Replacements in a nanobody against a Bacteroidota MmcQ/YjbR family DNA-binding protein

Target, MmcQ/YjbR family DNA-binding protein from Bacteroidota (possibly one domain of it): MNLEELRQYCMSLPGVTEDVKWEDNLCFCVGGKIFTMAGLTDTGTLCFKVTPEQYSELIDSEHFISAPYLGRAKWVFMHDFNYISENELKEWIAKSYEIIKAKLTKRVLSQIERA

Starting nanobody, numbered straight along the chain: QVQLQESGGGLVQAGGSLRLSCKASGITLSEYTTTWYRQAPGKERELVALILTSGSTFTVDSVKGRFTISRDNVQNTVYLEMNNLKPEDTAVYYCNALRPGGRPTYWGQGTQVTVSS

Every structure and every change in binding described here was computed, and none was measured.

1. Bottom line on p.Leu50His: much poorer predicted binding. The template stayed as it was. Leu50, in the binder's CDR2, had only grazed Arg7 and Val20 of the target. With His50 the model found no reliable placement, so there were no new contacts to read. A likely factor is that histidine is more polar than leucine and suits a greasy spot less well.

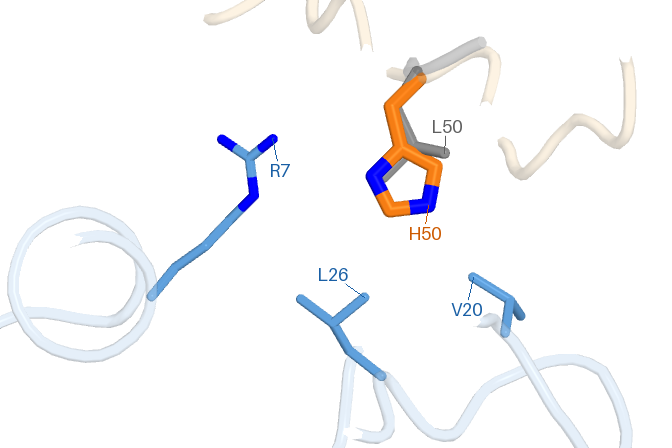
Close-up of p.Leu50His with target residues Arg7, Val20 and Leu26; the old side chain is gray, the new one orange and the target blue. Throughout, dashed lines are the polar contacts of just the one model drawn; the text counts only contacts that most of the models share.

2. The p.Ser54Thr mutant showed essentially unchanged predicted binding to the target, and the template was kept. Residue 54 is also in CDR2. Neither the serine nor the threonine held a steady contact with the target, which fits the flat result: one small hydroxyl side chain had replaced another where nothing was being touched.

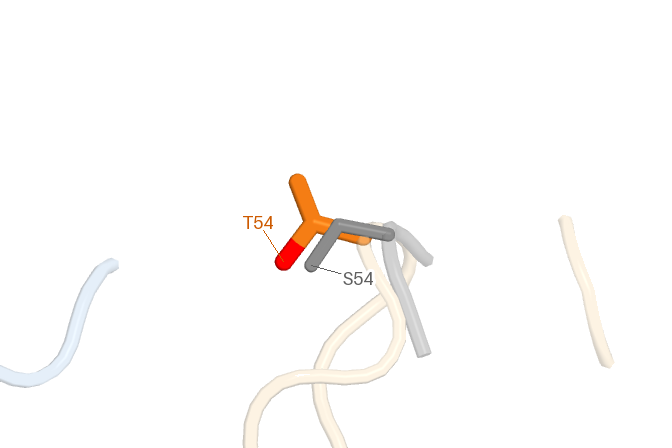
Close-up of p.Ser54Thr, with no target residue close enough to be drawn.

3. Following p.Leu52Val + p.Ser54Thr + p.Phe58Tyr, the nanobody was predicted to bind the target more strongly, and this mutant became the template. All three sit in CDR2. Val52 kept Leu52's contact with target Asp19. Thr54 now touched Asp19 and hydrogen-bonded to it, and the unchanged Ser56 gained a hydrogen bond to the same residue. Tyr58 kept Phe58's contacts with Val20, Asp24 and Leu40, lost the one with Glu23, and added hydrogen bonds to Leu40's backbone and to Thr41. Tyrosine's hydroxyl probably helped, since phenylalanine has none, but the three replacements were not separated.

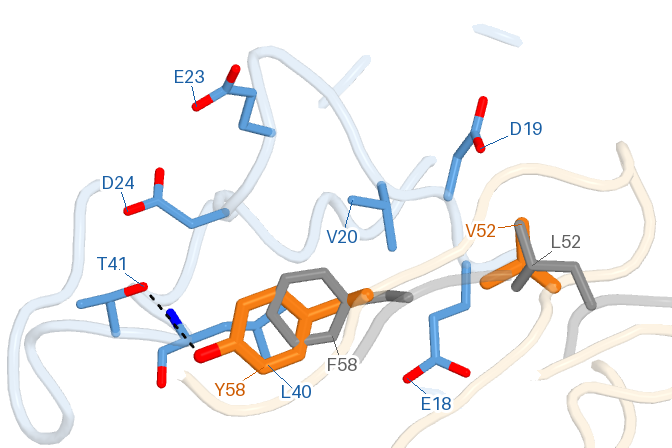
Close-up of p.Leu52Val + p.Ser54Thr + p.Phe58Tyr with target residues Glu18, Asp19, Val20, Glu23, Asp24, Leu40 and Thr41.

4. Applied to the template, p.Leu98Phe was predicted to disfavor binding strongly, so it was not carried forward. Leu98, in CDR3, had been sitting against Arg7 and Met11 of the target. The phenylalanine mutant gave no trustworthy placement. Both side chains are hydrophobic, so the bulk of the aromatic ring is the likelier problem.

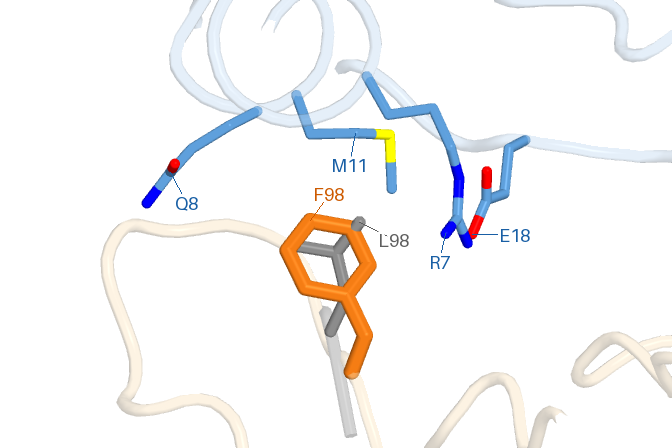
Close-up of p.Leu98Phe with target residues Arg7, Gln8, Met11 and Glu18.

5. p.Ser56Phe + p.Tyr58Ser on the target: probable severe impairment, by prediction. The template was unchanged. Before, Ser56 hydrogen-bonded to target Asp19, while Tyr58 covered Val20, Asp24 and Leu40 and hydrogen-bonded to Leu40's backbone and to Thr41. Afterwards the binder could not be placed with confidence. Serine is too small to replace tyrosine's ring, which may explain part of the loss, though Phe56 could also be to blame.

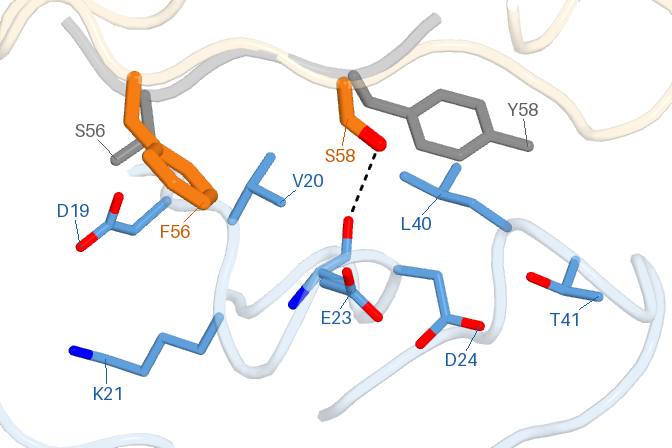
Close-up of p.Ser56Phe + p.Tyr58Ser with target residues Asp19, Val20, Lys21, Glu23, Asp24, Leu40 and Thr41.

6. Bottom line on p.Gly101Lys: poorer predicted binding, and the template stayed. Gly101, in CDR3, made a backbone-to-backbone hydrogen bond with target Met11. Lys101 kept that bond and its side chain reached target Ala115, while the binder's Thr105 lost its contact with Gln8. These small shifts don't clearly account for the drop.

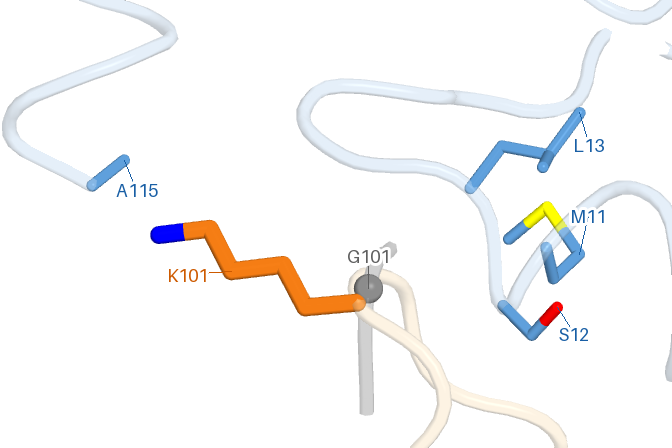
Close-up of p.Gly101Lys with target residues Met11, Ser12, Leu13 and Ala115.

7. The p.Pro100Gly mutant showed improved predicted binding to the target and became the new template. Pro100, in CDR3, had rested against target Met11; Gly100 made only slight contact with Met11 and Val16. Elsewhere, binder Tyr37 gained a hydrogen bond to Glu4, while Arg45 lost its salt bridge with Glu4 and Thr105 its contact with Gln8. The contacts alone don't explain a gain. Glycine is smaller and more flexible than proline, so the loop may have settled more easily.

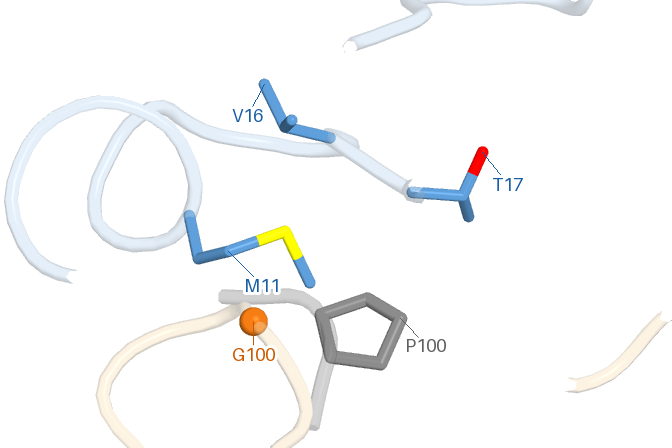
Close-up of p.Pro100Gly with target residues Met11, Val16 and Thr17.

8. Following p.Arg99Gly + p.Gly101Tyr, the nanobody was predicted to bind the target more strongly, and the template moved to this mutant. Both positions are in CDR3. Arg99 had hardly met target Met11, and neither did Gly99. Tyr101 kept the backbone hydrogen bond with Met11 and laid its side chain against Ser12, Leu13 and Pro14. In CDR2, Thr54 lost its packing against Asp19 and Ser56 its hydrogen bond there. The new aromatic surface probably outweighed those losses, but the effect of removing Arg99 was not tested alone.

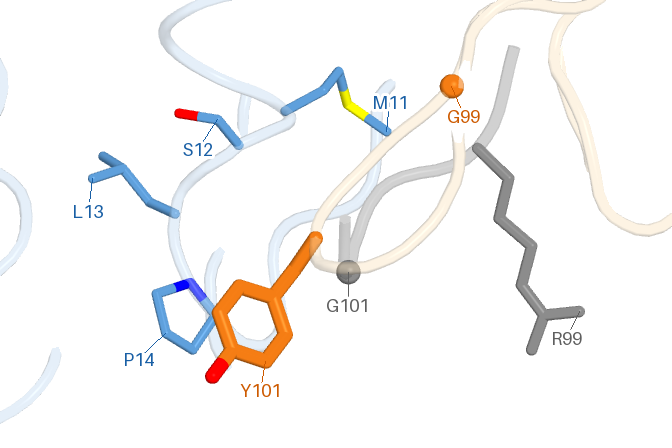
Close-up of p.Arg99Gly + p.Gly101Tyr with target residues Met11, Ser12, Leu13 and Pro14.

9. Applied to the template, p.Thr35Gln + p.Leu98Trp + p.Tyr101Trp was predicted to disfavor binding strongly. The template was retained. Thr35, in CDR1, had hydrogen-bonded to target Arg7; Leu98 had covered Arg7 and Met11; Tyr101 had covered Ser12, Leu13 and Pro14. No dependable placement came out for the mutant. All three new side chains are larger than the old ones, so crowding is plausible, but the blame cannot be divided.

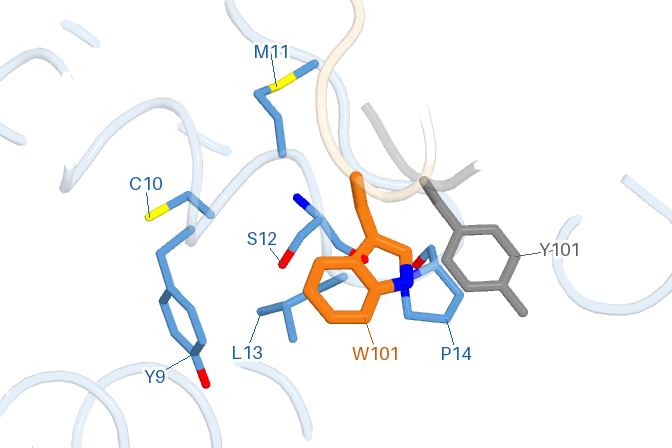
Close-up of p.Tyr101Trp, laid onto the earlier design's pose, with target residues Tyr9, Cys10, Met11, Ser12, Leu13 and Pro14.

10. p.Tyr58Trp + p.Gly99Ile on the target: probable severe impairment, by prediction, and the template stayed. Trp58 still lay against Val20, Asp24 and Leu40 of the target, but the hydrogen bonds to Leu40's backbone and to Thr41 were gone. Ile99 only brushed Met11 and Val16. The lost hydrogen bonds are a reasonable suspect, which would mean an aromatic ring alone is not enough at 58. Ile99 may have contributed.

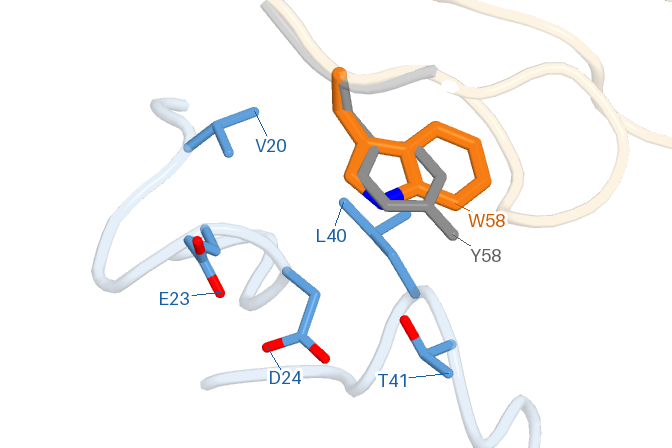
Close-up of p.Tyr58Trp with target residues Val20, Glu23, Asp24, Leu40 and Thr41.

11. Bottom line on p.Leu50Ile + p.Thr57Ser: predicted binding essentially unaffected. The template was not replaced. Ile50 settled against target Leu40, where Leu50 had only skimmed Arg7 and Val20. Ser57 kept Thr57's faint contacts with Val20 and Glu23, and binder Tyr37 lost its packing on Glu4. Both swaps were conservative in size and polarity, which fits the small effect.

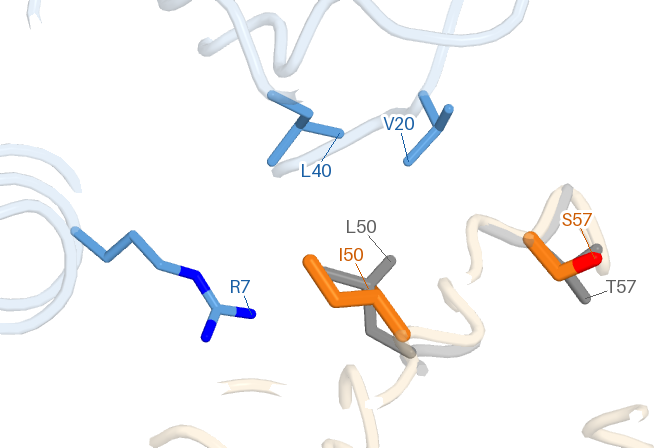
Close-up of p.Leu50Ile + p.Thr57Ser with target residues Arg7, Val20 and Leu40.

12. The p.Thr54Lys + p.Tyr58Thr + p.Gly99Leu mutant showed strongly reduced predicted binding to the target, leaving the template in place. Thr54 had hydrogen-bonded to target Asp19, Tyr58 had held its patch around Leu40, and Gly99 had barely met Met11. The mutant had no reliable placement. Lysine's charge should in principle suit Asp19, so the loss of tyrosine's ring is an easier explanation, though not an isolated one.

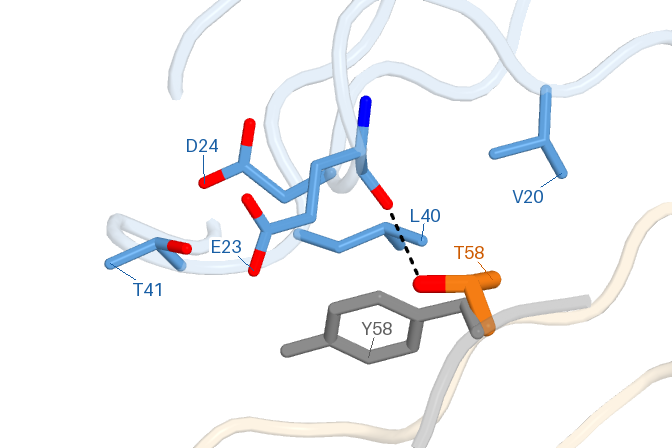
Close-up of p.Tyr58Thr with target residues Val20, Glu23, Asp24, Leu40 and Thr41.

13. Following p.Leu50Asn + p.Val52Pro, the nanobody was predicted to bind the target far more weakly, and the template was kept. Leu50 had lightly touched Arg7 and Val20 of the target, and Val52 had packed against Glu18 and Asp19. Neither new residue could be placed confidently. Proline's rigidity may have disturbed CDR2, but polar Asn50 is just as open to suspicion.

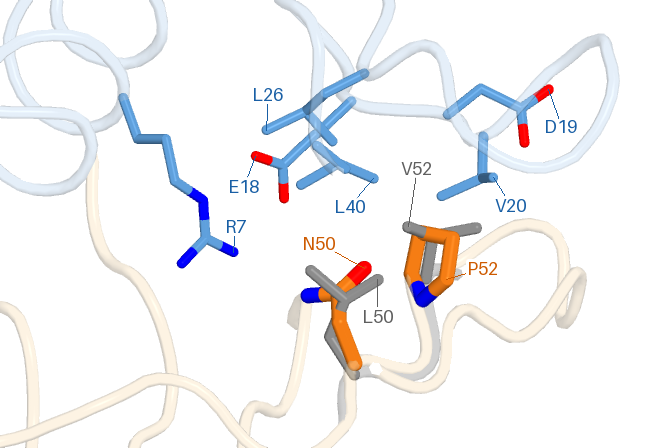
Close-up of p.Leu50Asn + p.Val52Pro, laid onto the earlier design's pose, with target residues Arg7, Glu18, Asp19, Val20, Leu26 and Leu40.

14. Applied to the template, p.Thr35Ile + p.Ser56Gly + p.Leu98Pro was predicted to disfavor binding strongly, and it was dropped. Ile35 lost the hydrogen bond to target Arg7, as its side chain cannot form one. Gly56 lost Ser56's light touches on Asp19 and Val20, and Pro98 kept Arg7 but not Met11. Tyr37 also lost its hydrogen bond to Arg7, and Val52 its contact with Glu18. Tyr58 gained a hydrogen bond to Thr41's backbone, evidently too little to compensate.

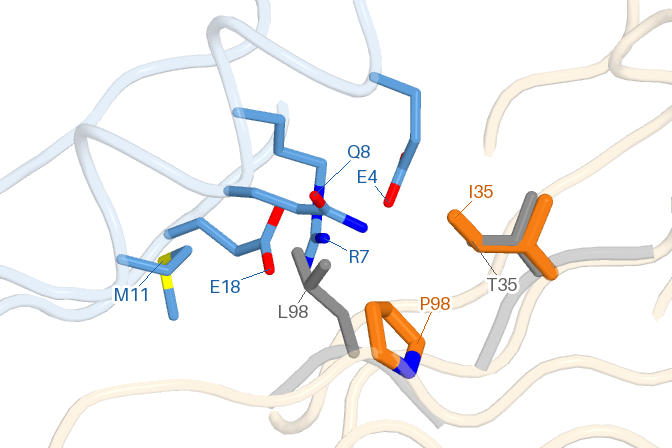
Close-up of p.Thr35Ile + p.Leu98Pro with target residues Glu4, Arg7, Gln8, Met11 and Glu18.

15. p.Thr33Lys + p.Thr105Leu on the target: probable severe impairment, by prediction. The template did not change. Thr33, in CDR1, had packed against target Glu18 and hydrogen-bonded to it; Thr105, in CDR3, had just reached Gln8. A lysine facing Glu18 looks favorable on charge, yet the mutant found no trustworthy placement, and the contacts cannot say why.

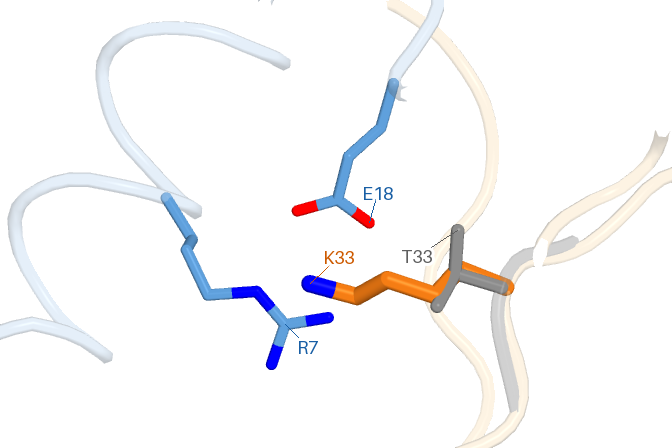
Close-up of p.Thr33Lys, laid onto the earlier design's pose, with target residues Arg7 and Glu18.

16. Bottom line on p.Tyr58Asp: much poorer predicted binding, with the template retained. This replacement was made alone. Tyr58's contacts with Val20, Asp24 and Leu40, and its hydrogen bonds to Leu40's backbone and to Thr41, gave way to no confident placement. Aspartate has no ring and brings a negative charge close to the target's Glu23 and Asp24, so repulsion is likely.

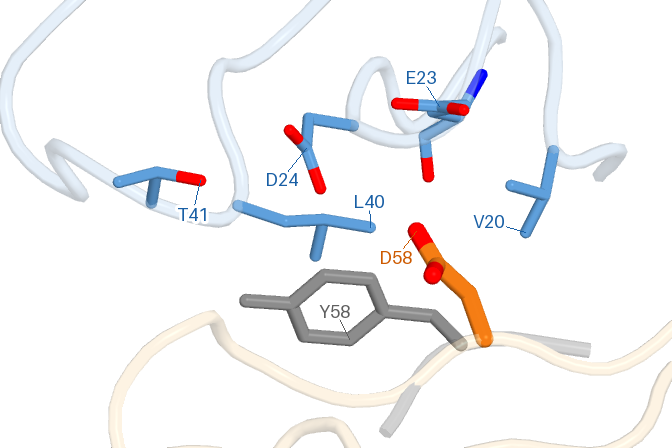
Close-up of p.Tyr58Asp with target residues Val20, Glu23, Asp24, Leu40 and Thr41.

17. The p.Gly100Leu mutant showed strongly reduced predicted binding to the target, and the template stayed. Leu100 made more contact itself, packing on Met11 and Thr17 where Gly100 had only brushed Met11 and Ser12. Its neighbor Tyr101, however, lost the backbone hydrogen bond with Met11 and its contacts with Ser12 and Leu13, and met Ala115 instead. The added bulk probably pushed Tyr101 out of place.

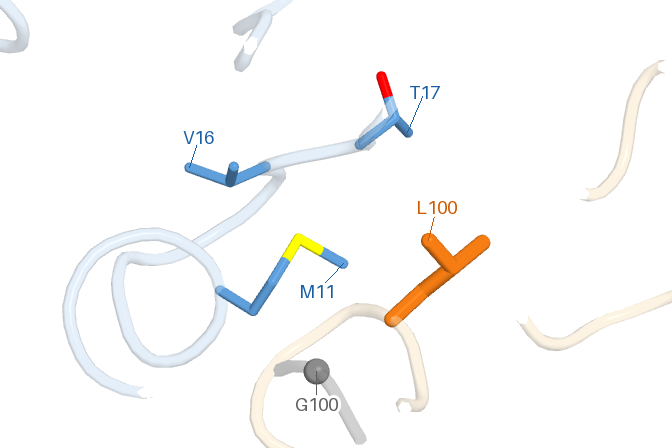
Close-up of p.Gly100Leu, with the old binder laid onto the new pose, and target residues Met11, Val16 and Thr17.

18. Following p.Val52Thr, the nanobody was predicted to bind the target about as strongly as before, so the template was not replaced. Thr52 gained a hydrogen bond to target Asp19 but gave up Val52's contact with Glu18. Thr54 and Ser56 also picked up contacts with Asp19, while Tyr37 lost its packing on Glu4. The gains and losses probably canceled out.

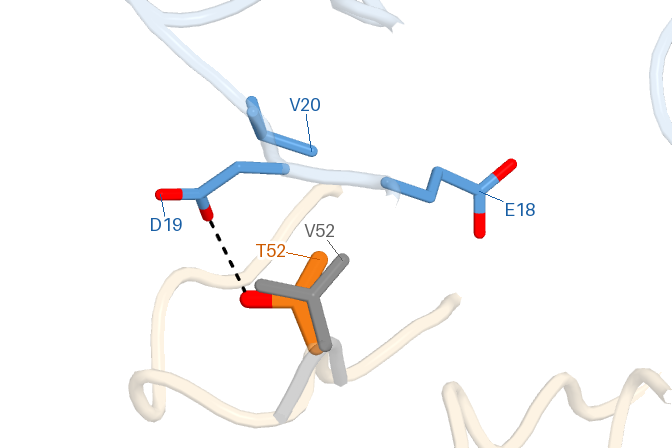
Close-up of p.Val52Thr with target residues Glu18, Asp19 and Val20.

The best design overall was the mutant from paragraph 8, predicted to bind far better than the starting nanobody. It carries p.Leu52Val + p.Ser54Thr + p.Phe58Tyr + p.Arg99Gly + p.Pro100Gly + p.Gly101Tyr: QVQLQESGGGLVQAGGSLRLSCKASGITLSEYTTTWYRQAPGKERELVALIVTTGSTYTVDSVKGRFTISRDNVQNTVYLEMNNLKPEDTAVYYCNALGGYGRPTYWGQGTQVTVSS

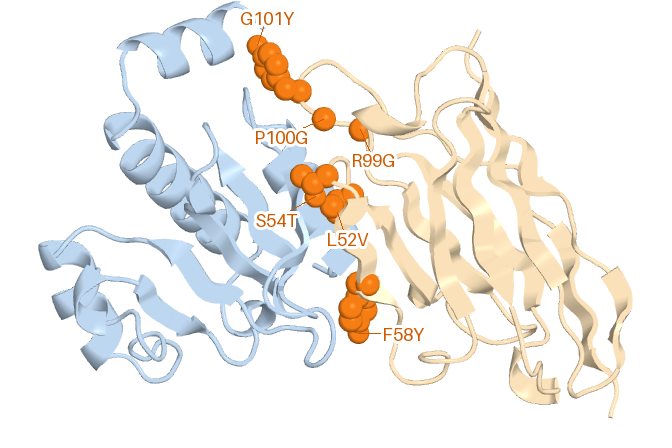
The whole final complex, with the target pale blue, the binder pale orange and the side chains that differ from the start shown as orange spheres.

What this target wants from a binder, as far as the predictions go: position 58 favors tyrosine, an aromatic ring that can also hydrogen-bond near Leu40 and Thr41. Aspartate failed there alone; serine, threonine and tryptophan failed only in company. Position 98 favors leucine against Arg7 and Met11. Phenylalanine failed alone, and tryptophan and proline in combinations.

In the CDR3 loop, the predictions favor glycine at 100 over proline and especially over leucine. Tyrosine at 101 looks good against Ser12, Leu13 and Pro14, though it arrived together with Gly99; lysine at 101 did worse than glycine in an earlier template.

Around the target's acidic Glu18 and Asp19, small side chains are favored: valine or threonine at 52, threonine at 54 and threonine at 33. Lysine at 33 or 54 appeared only in failed combinations, so it is a doubtful choice, not an excluded one. Position 50 tolerates leucine or isoleucine, and histidine is best avoided. Thr35 and Tyr37 both hydrogen-bond to Arg7 and are worth keeping, although neither was tested alone.